The target is a MoaD/ThiS family protein from a Spirochaetaceae bacterium.

Target sequence: MTTSRNSVHPVVVRYFGPLLDVTGTAEETLELALPARVNDIERQIQRSRPGLELHRYRIAVDEAFRDGGDSIEQAREIALLPAFSGG

Starting nanobody binder, numbered sequentially along the chain: QVQLVESGGGLVQAGGSLRLSCAASGSISGGYLMGWYRQAPGKERELVAAIDSGDDTDYADSVKGRFTISRDNAKNTVYLQMNSLKPEDTAVYYCNFLSIDTASGRERFSMYWGKGTPVTVSS

This is the structural model for those sequences.
């Protein structure tokens, strides 16, 4: 039996720049399993929006940039901010 | 606290041109990503154009070749030159600034949206 919450939570996910071409929308609410590591959150988002994994971007949770190994207990919003690399 | 002030919108005939401006008031250290988005009634907000700190740009397919994004770093201002306007360009145009702050030892982003400037293109 897990000792952490295993329920999904509505989280606003925002996309900027060329990422909108992949998602077709600037923001959406996704049901994300939390708590989770940022890498796990990223996988959940990428499953919802195939093609995002082909772009370079940084992830911010509630306006703070996070590393993939960071654990996130709760989040109101997540932003994917493109890292332009010539194209 | 930074505020964004858009200007340059209005009513224009199809085929015409407009230049939108978005100036940041207050202190903002260089933009990470700056851009213009638009929203027509009943539609979702969509990207129009974006420019990063290295002057790399991205444009929506529907505006490529007609619109040009640029910036003036000295004035913390981003511009959108809109040429060959079409009725389907009618929307409220919003500017967006994303900046990075390292003061707390962890990079934080600040996101700023303008209140929007309406553009109406009549046939």
């Amino acid at each position: 039996m897990t000792t952490s919450r295993n329920s999904v939570h509505p989280v606003v996910v925002r996309y900027f720049g060329p990422l909108l071409d992949v998602t077709g929308t600037a923001e959406e609410t996704l049901e994300l399993a939390l708590p989770a590591r940022v890498n796990d959150i990223e996988r959940q988002i990428q499953r919802s929006r195939p093609g995002l994994e082909l772009h370079r971007y940084r992830i911010a949770v509630d306006e703070a940039f996070r590393d993939g190994g960071d654990s996130i207990e709760q989040a109101r919003e997540i932003a994917l901010l493109p890292a332009f690399s010539g194209g | 606290q930074v505020q964004l002030v858009e200007s340059g919108g209005g009513l224009v005939q199809a085929g015409g041109s407009l230049r939108l401006s978005c100036a940041a008031s207050g202190s903002i250290s260089g933009g990470y990503l700056m851009g213009w988005y638009r929203q027509a009634p009943g539609k979702e907000r969509e990207l129009v154009a974006a420019i990063d700190s290295g002057d790399d740009t991205d444009y929506a397919d529907s505006v490529k070749g007609r619109f040009t994004i640029s910036r003036d770093n000295a004035k913390n201002t981003v511009y959108l030159q809109m040429n060959s306007l079409k009725p389907e360009d009618t929307a409220v145009y919003y500017c967006n600034f994303l900046s990075i702050d390292t003061a707390s030892g962890r990079e934080r982003f600040s996101m700023y949206w303008g209140k929007g400037t309406p553009v109406t293109v009549s046939s």

All structures and changes in binding described here come from computation, not measurement.

## Mutant 1

Problem: What does Phe109Trp do in the binder's CDR3?

Solution: Computed binding goes down, so Phe109 stays. It lies against target Ala60, Glu63, Phe65, Ala79 and Leu81. The mutant cannot be placed reliably, perhaps because tryptophan is too bulky here.

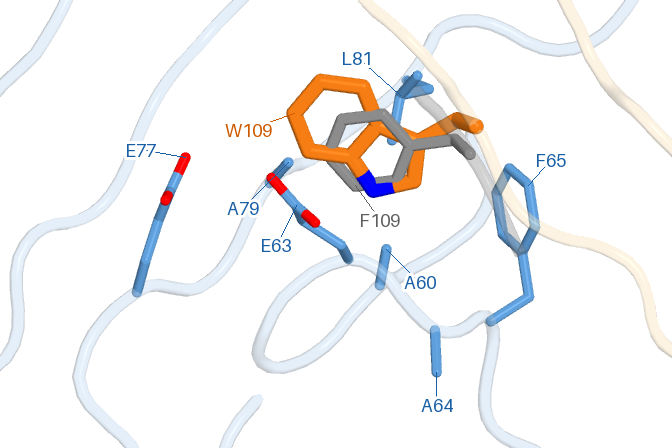
Phe109Trp, old side chain gray and new orange, with target residues including Glu63, Phe65 and Leu81 in blue. Throughout, dashed lines are the polar contacts of just the one model drawn; the text follows the consensus of the predictions, so the two can differ.

## Mutant 2

Problem: How does Leu33Met in CDR1 fare?

Solution: It is predicted to be harmless but no better, and is dropped. Methionine keeps leucine's contacts with target Pro82 and Phe84 and adds Phe16 and Gly17. Immobilizing a more flexible side chain may offset that gain.

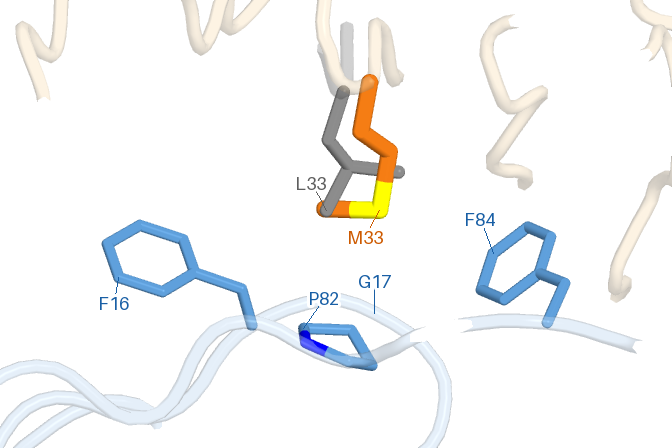
Leu33Met with target Phe16, Gly17, Pro82 and Phe84.

## Mutant 3

Problem: What follows from Ile100Val/Asp101Ser in CDR3?

Solution: The pair outperforms in silico and enters the working design. Valine still meets target Phe65, neither residue at 101 makes lasting contact, and binder Arg108 gains a salt bridge to target Glu63. Losing a negative charge may suit this acidic neighborhood, but neither change can be credited alone.

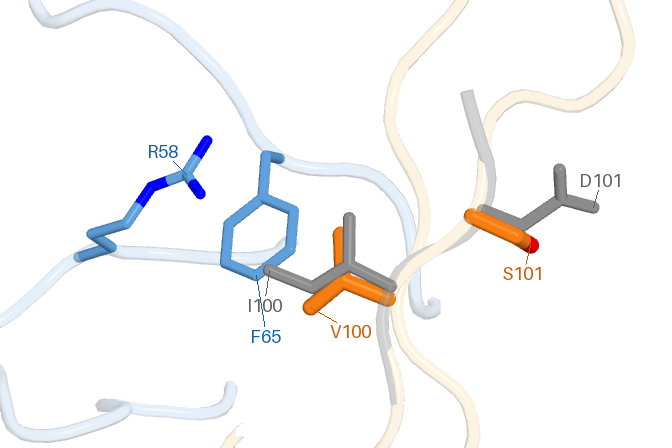
Ile100Val/Asp101Ser with target Arg58 and Phe65.

## Mutant 4

Problem: What happens with Val100Trp?

Solution: The calculation disfavors it, and valine remains. Both touch target Phe65, but binder Tyr32 loses its contact with target Leu81 and its hydrogen bond to Pro82, and the new salt bridge disappears. The large ring probably displaces its neighbors.

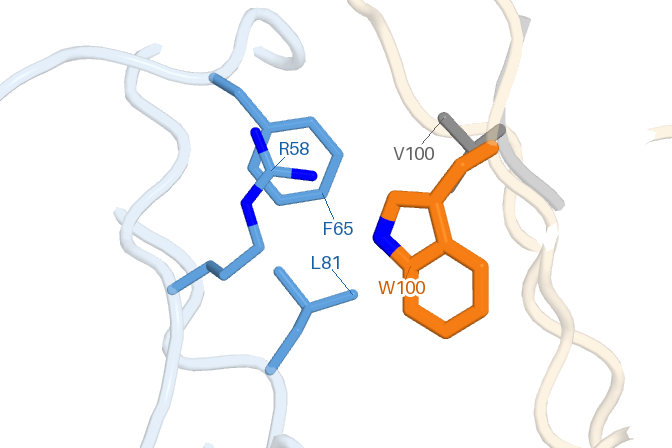
Val100Trp with target Arg58, Phe65 and Leu81.

## Mutant 5

Problem: How does Phe109Ile compare?

Solution: Computed binding goes up sharply, and the change is kept. Isoleucine retains the backbone hydrogen bond to target Glu63 and contact with Phe65 and Leu81, giving up Ala60 and Ala79. Binder Arg108 loses its salt bridge, while binder Leu47 and Trp113 reach target Pro18 and Phe16, respectively. A smaller hydrophobic residue may let the whole face settle better.

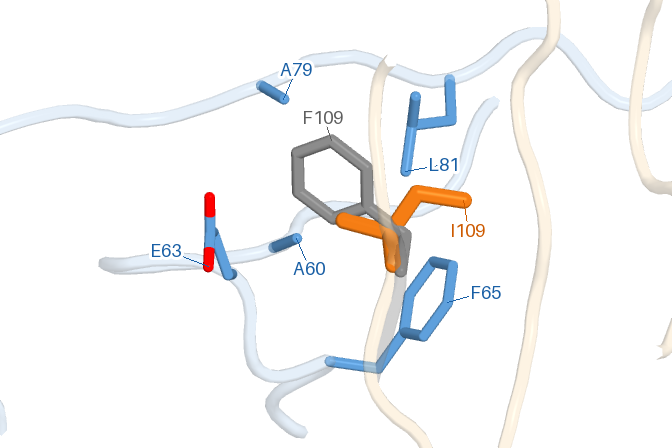
Phe109Ile with target Ala60, Glu63, Phe65, Ala79 and Leu81.

## Mutant 6

Problem: What does Asp52Val/Glu107Phe do across CDR2 and CDR3?

Solution: It underperforms badly in silico and is discarded, with no dependable structure. Binder Asp52 normally touches target Phe84, while binder Glu107 pairs with target Arg58 and bonds to Phe65 through the backbone. Phenylalanine cannot form that salt bridge, though either change could be responsible.

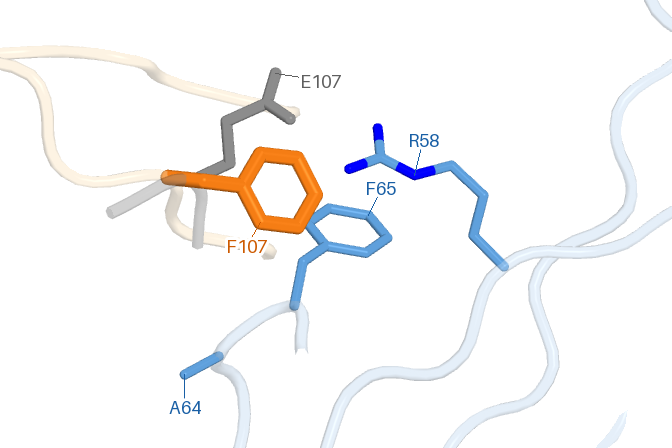
Glu107Phe, overlaid on the earlier design's pose, with target Arg58, Ala64 and Phe65.

## Mutant 7

Problem: What comes of Asp56Glu/Arg108Ser?

Solution: Computed binding holds about level, and the working design stands. Glu56 meets target Phe84 as aspartate does. Ser108 only grazes the target, losing arginine's hydrogen bond to the backbone of target Asp62, which suggests that bond is dispensable.

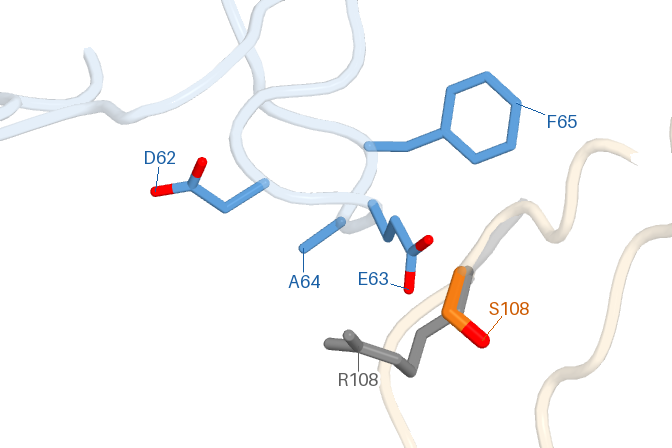
Arg108Ser with target Asp62, Glu63, Ala64 and Phe65.

## Mutant 8

Problem: How does Asp52Ala/Met111Leu fare?

Solution: It is predicted to be very harmful and is dropped. The two positions still touch target Phe84 and Phe16, respectively. Despite some new packing elsewhere, binder Tyr32 and Arg108 lose hydrogen bonds to target Leu81 and Asp62, hinting at a shifted fit.

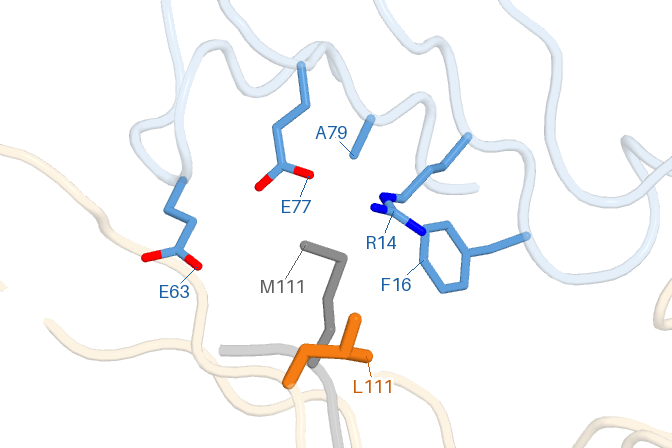
Met111Leu with target Arg14, Phe16 and Glu63.

## Mutant 9

Problem: What is the effect of Leu98Tyr in CDR3?

Solution: Computed binding falls steeply, so leucine stays. It rests against target Phe16, where a longer ring with a polar tip may not fit. The mutant yields no trustworthy structure to confirm this.

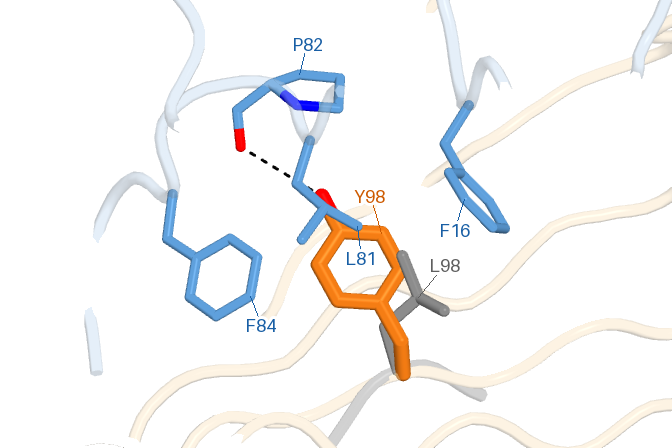
Leu98Tyr with target Phe16, Leu81, Pro82 and Phe84.

## Mutant 10

Problem: What happens with Arg108Tyr/Met111Ala?

Solution: The pair is predicted to be helpful and joins the working design. Tyr108 trades arginine's contacts with target Asp62 and Glu63 for Ala64, and Ala111 still touches target Phe16. Binder Tyr32 gains packing against target Phe65 and Pro82. Closer seating may explain the gain, but the two contributions cannot be separated.

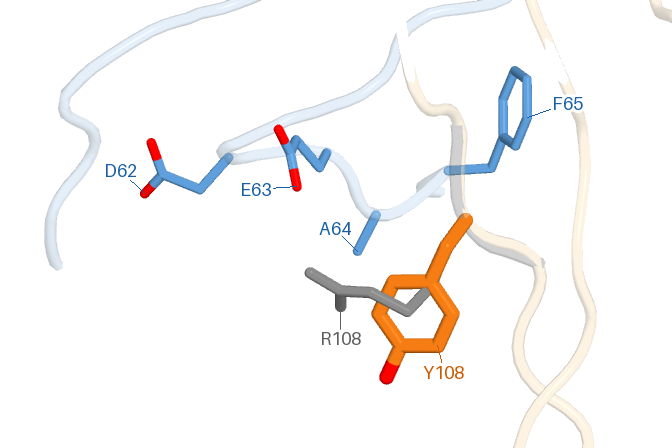
Arg108Tyr with target Asp62, Glu63, Ala64 and Phe65.

## Mutant 11

Problem: How does Tyr32Glu/Leu98Ile compare?

Solution: It roughly ties in silico and is not adopted. Tyrosine contacts target Arg58, Phe65, Leu81 and Pro82, whereas glutamate merely brushes Leu81. Binder Ile98 keeps target Phe16 and, like binder Leu33, picks up target Leu81, which may compensate.

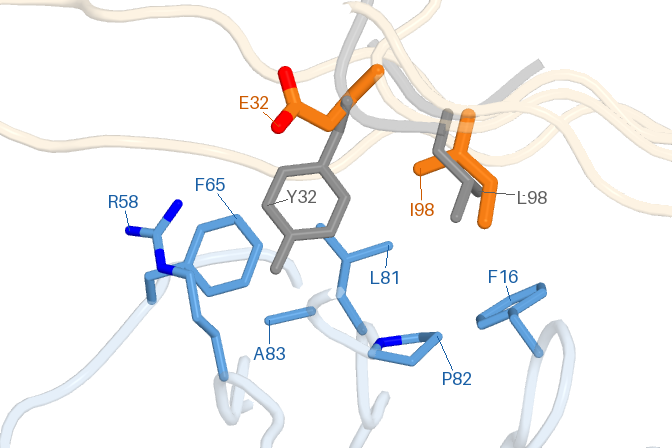
Tyr32Glu/Leu98Ile with target Phe16, Arg58, Phe65, Leu81 and Pro82.

## Mutant 12

Problem: What follows from Asp52Ile/Tyr108Ile?

Solution: The calculation strongly disfavors it, and it is set aside. Ile108 keeps target Ala64, and Ile52 reaches target Pro18 and Pro82 as well as Phe84. However, binder Leu33 loses target Phe84, and binder Tyr32 loses target Arg58 and its bond to Leu81. The new packing may displace more useful contacts.

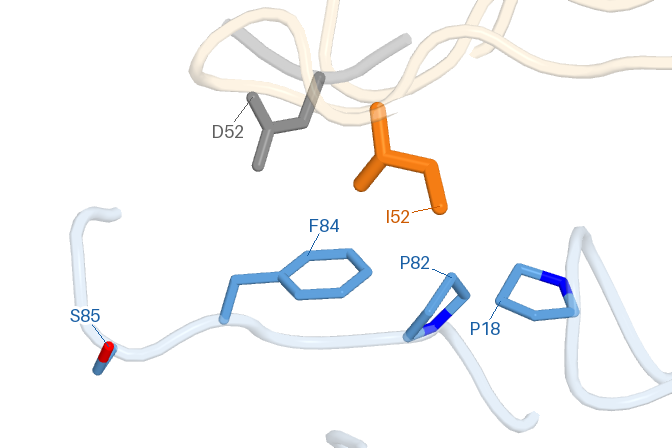
Asp52Ile with target Pro18, Pro82, Phe84 and Ser85.

## Mutant 13

Problem: What does Leu33Ile/Asp56Arg do?

Solution: Computed binding goes far down, and neither change is kept. Both original residues touch target Phe84, so altered branching or reversed charge could disturb that patch. Without a credible bound structure, the cause stays open.

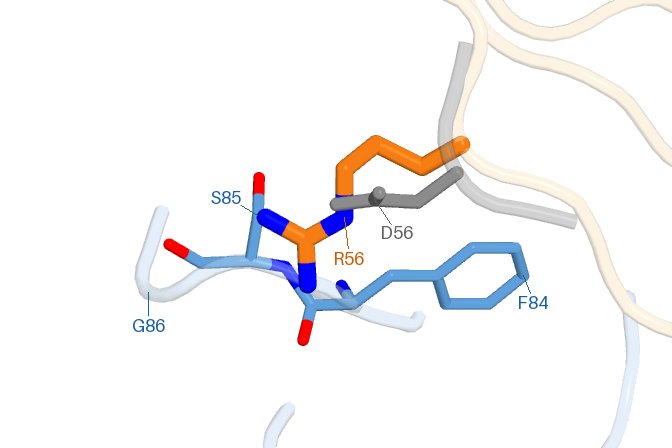
Asp56Arg, overlaid on the earlier design's pose, with target Phe84, Ser85 and Gly86.

## Mutant 14

Problem: What comes of Leu33Tyr/Tyr108Trp?

Solution: This mutant greatly underperforms in silico and is dropped. Tyr33 adds target Gly17 and Trp108 adds target Glu63, but binder Tyr32 loses part of its hold on target Leu81 and Pro82, and binder Asp56 leaves target Phe84. The larger rings may crowd the interface.

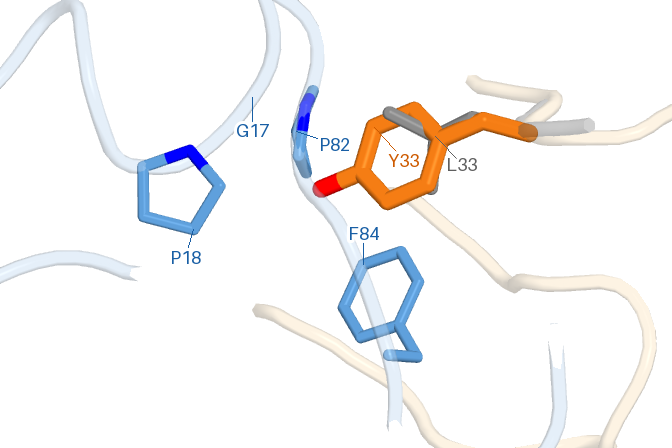
Leu33Tyr with target Gly17, Pro18, Pro82 and Phe84.

## Mutant 15

Problem: How does Tyr32Ala fare?

Solution: It is predicted to be very harmful, so tyrosine stays. Alanine touches only target Phe84, giving up the ring's broad packing and the hydrogen bonds to the backbone of target Leu81 and Pro82. Glutamate sheds most of these too, so its length or the accompanying Leu98Ile may explain why it is tolerated.

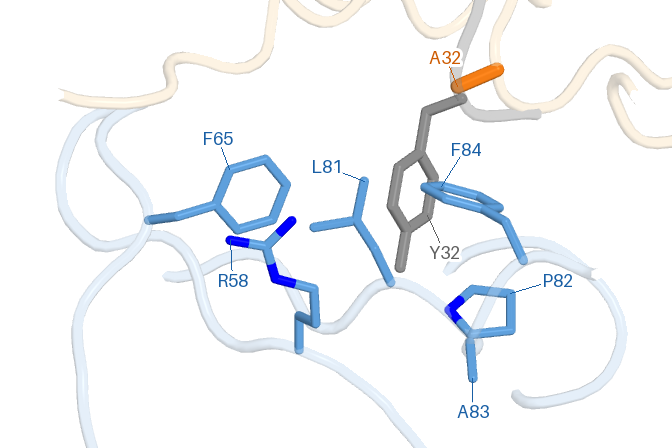
Tyr32Ala with target Arg58, Phe65, Leu81, Pro82 and Phe84.

## Mutant 16

Problem: What is the effect of Asp52Ser/Arg106Leu?

Solution: Computed binding drops sharply, and the pair is discarded. Ser52 still meets target Phe84. Leu106 removes a positive charge near target Arg66 but makes no lasting contact. Any relief from repulsion seems outweighed as binder Tyr32 loses target Phe65 and its bond to Leu81, and binder Asp58 loses target Phe84.

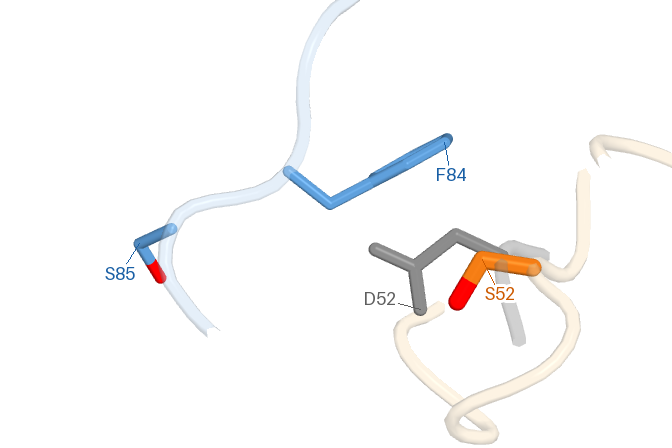
Asp52Ser with target Phe84 and Ser85.

## Mutant 17

Problem: What happens with Asp52Pro/Leu98Glu?

Solution: It is heavily disfavored by the calculation and is not kept. No reliable complex emerges. Proline may distort CDR2 beside target Phe84, and glutamate would put a charge where leucine covers target Phe16.

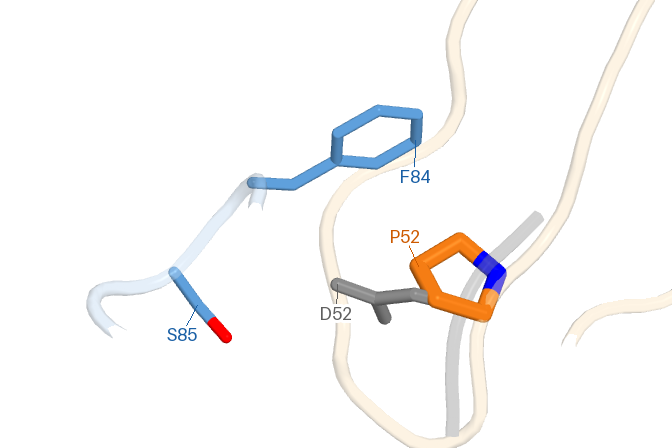
Asp52Pro, overlaid on the earlier design's pose, with target Phe84 and Ser85.

## Mutant 18

Problem: How does Leu33Asn/Arg106His compare?

Solution: It underperforms by a wide margin in silico and is dropped. Asn33 keeps target Phe84 but replaces packing on Pro82 with a hydrogen bond to its backbone. His106 has no stable contact, and binder Tyr32 leaves target Phe65. A polar bond may be a poor substitute for hydrophobic contact here, though either change could be responsible.

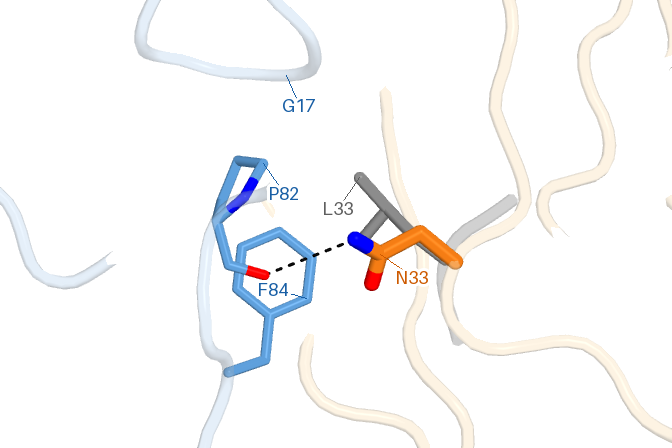
Leu33Asn with target Gly17, Pro82 and Phe84.

## What the predictions favor

The best design is mutant 10, which carries Ile100Val/Asp101Ser/Arg108Tyr/Phe109Ile/Met111Ala. Its interface is modelled with confidence, and its predicted binding is far better than that of the starting nanobody.

Final sequence: QVQLVESGGGLVQAGGSLRLSCAASGSISGGYLMGWYRQAPGKERELVAAIDSGDDTDYADSVKGRFTISRDNAKNTVYLQMNSLKPEDTAVYYCNFLSVSTASGREYISAYWGKGTPVTVSS

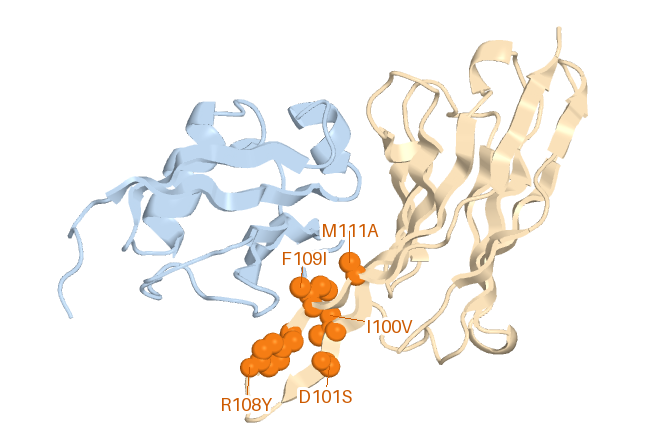
The final complex, target pale blue and binder pale orange, with side chains that differ from the start as orange spheres.

The predictions favor compact hydrophobic side chains against target Phe16, Phe65 and Leu81: binder Leu98, Val100, Ala111 and especially Ile109, the one substitution that gives a large gain alone. They also favor binder Tyr32 for packing and hydrogen bonding at target Leu81 and Pro82, binder Leu33 against target Pro82 and Phe84, and an acidic Glu107 opposite target Arg58. The best design keeps the backbone bonds from binder positions 107 and 109 to target Phe65 and Glu63, while position 108 appears more permissive.

Binder Asp52, beside target Phe84, seems best left alone: every replacement is strongly disfavored, although each comes with a second change. The calculations also argue against larger rings at binder positions 98, 100 and 109, trimming Tyr32 to alanine, and adding contacts at the expense of the surrounding fit.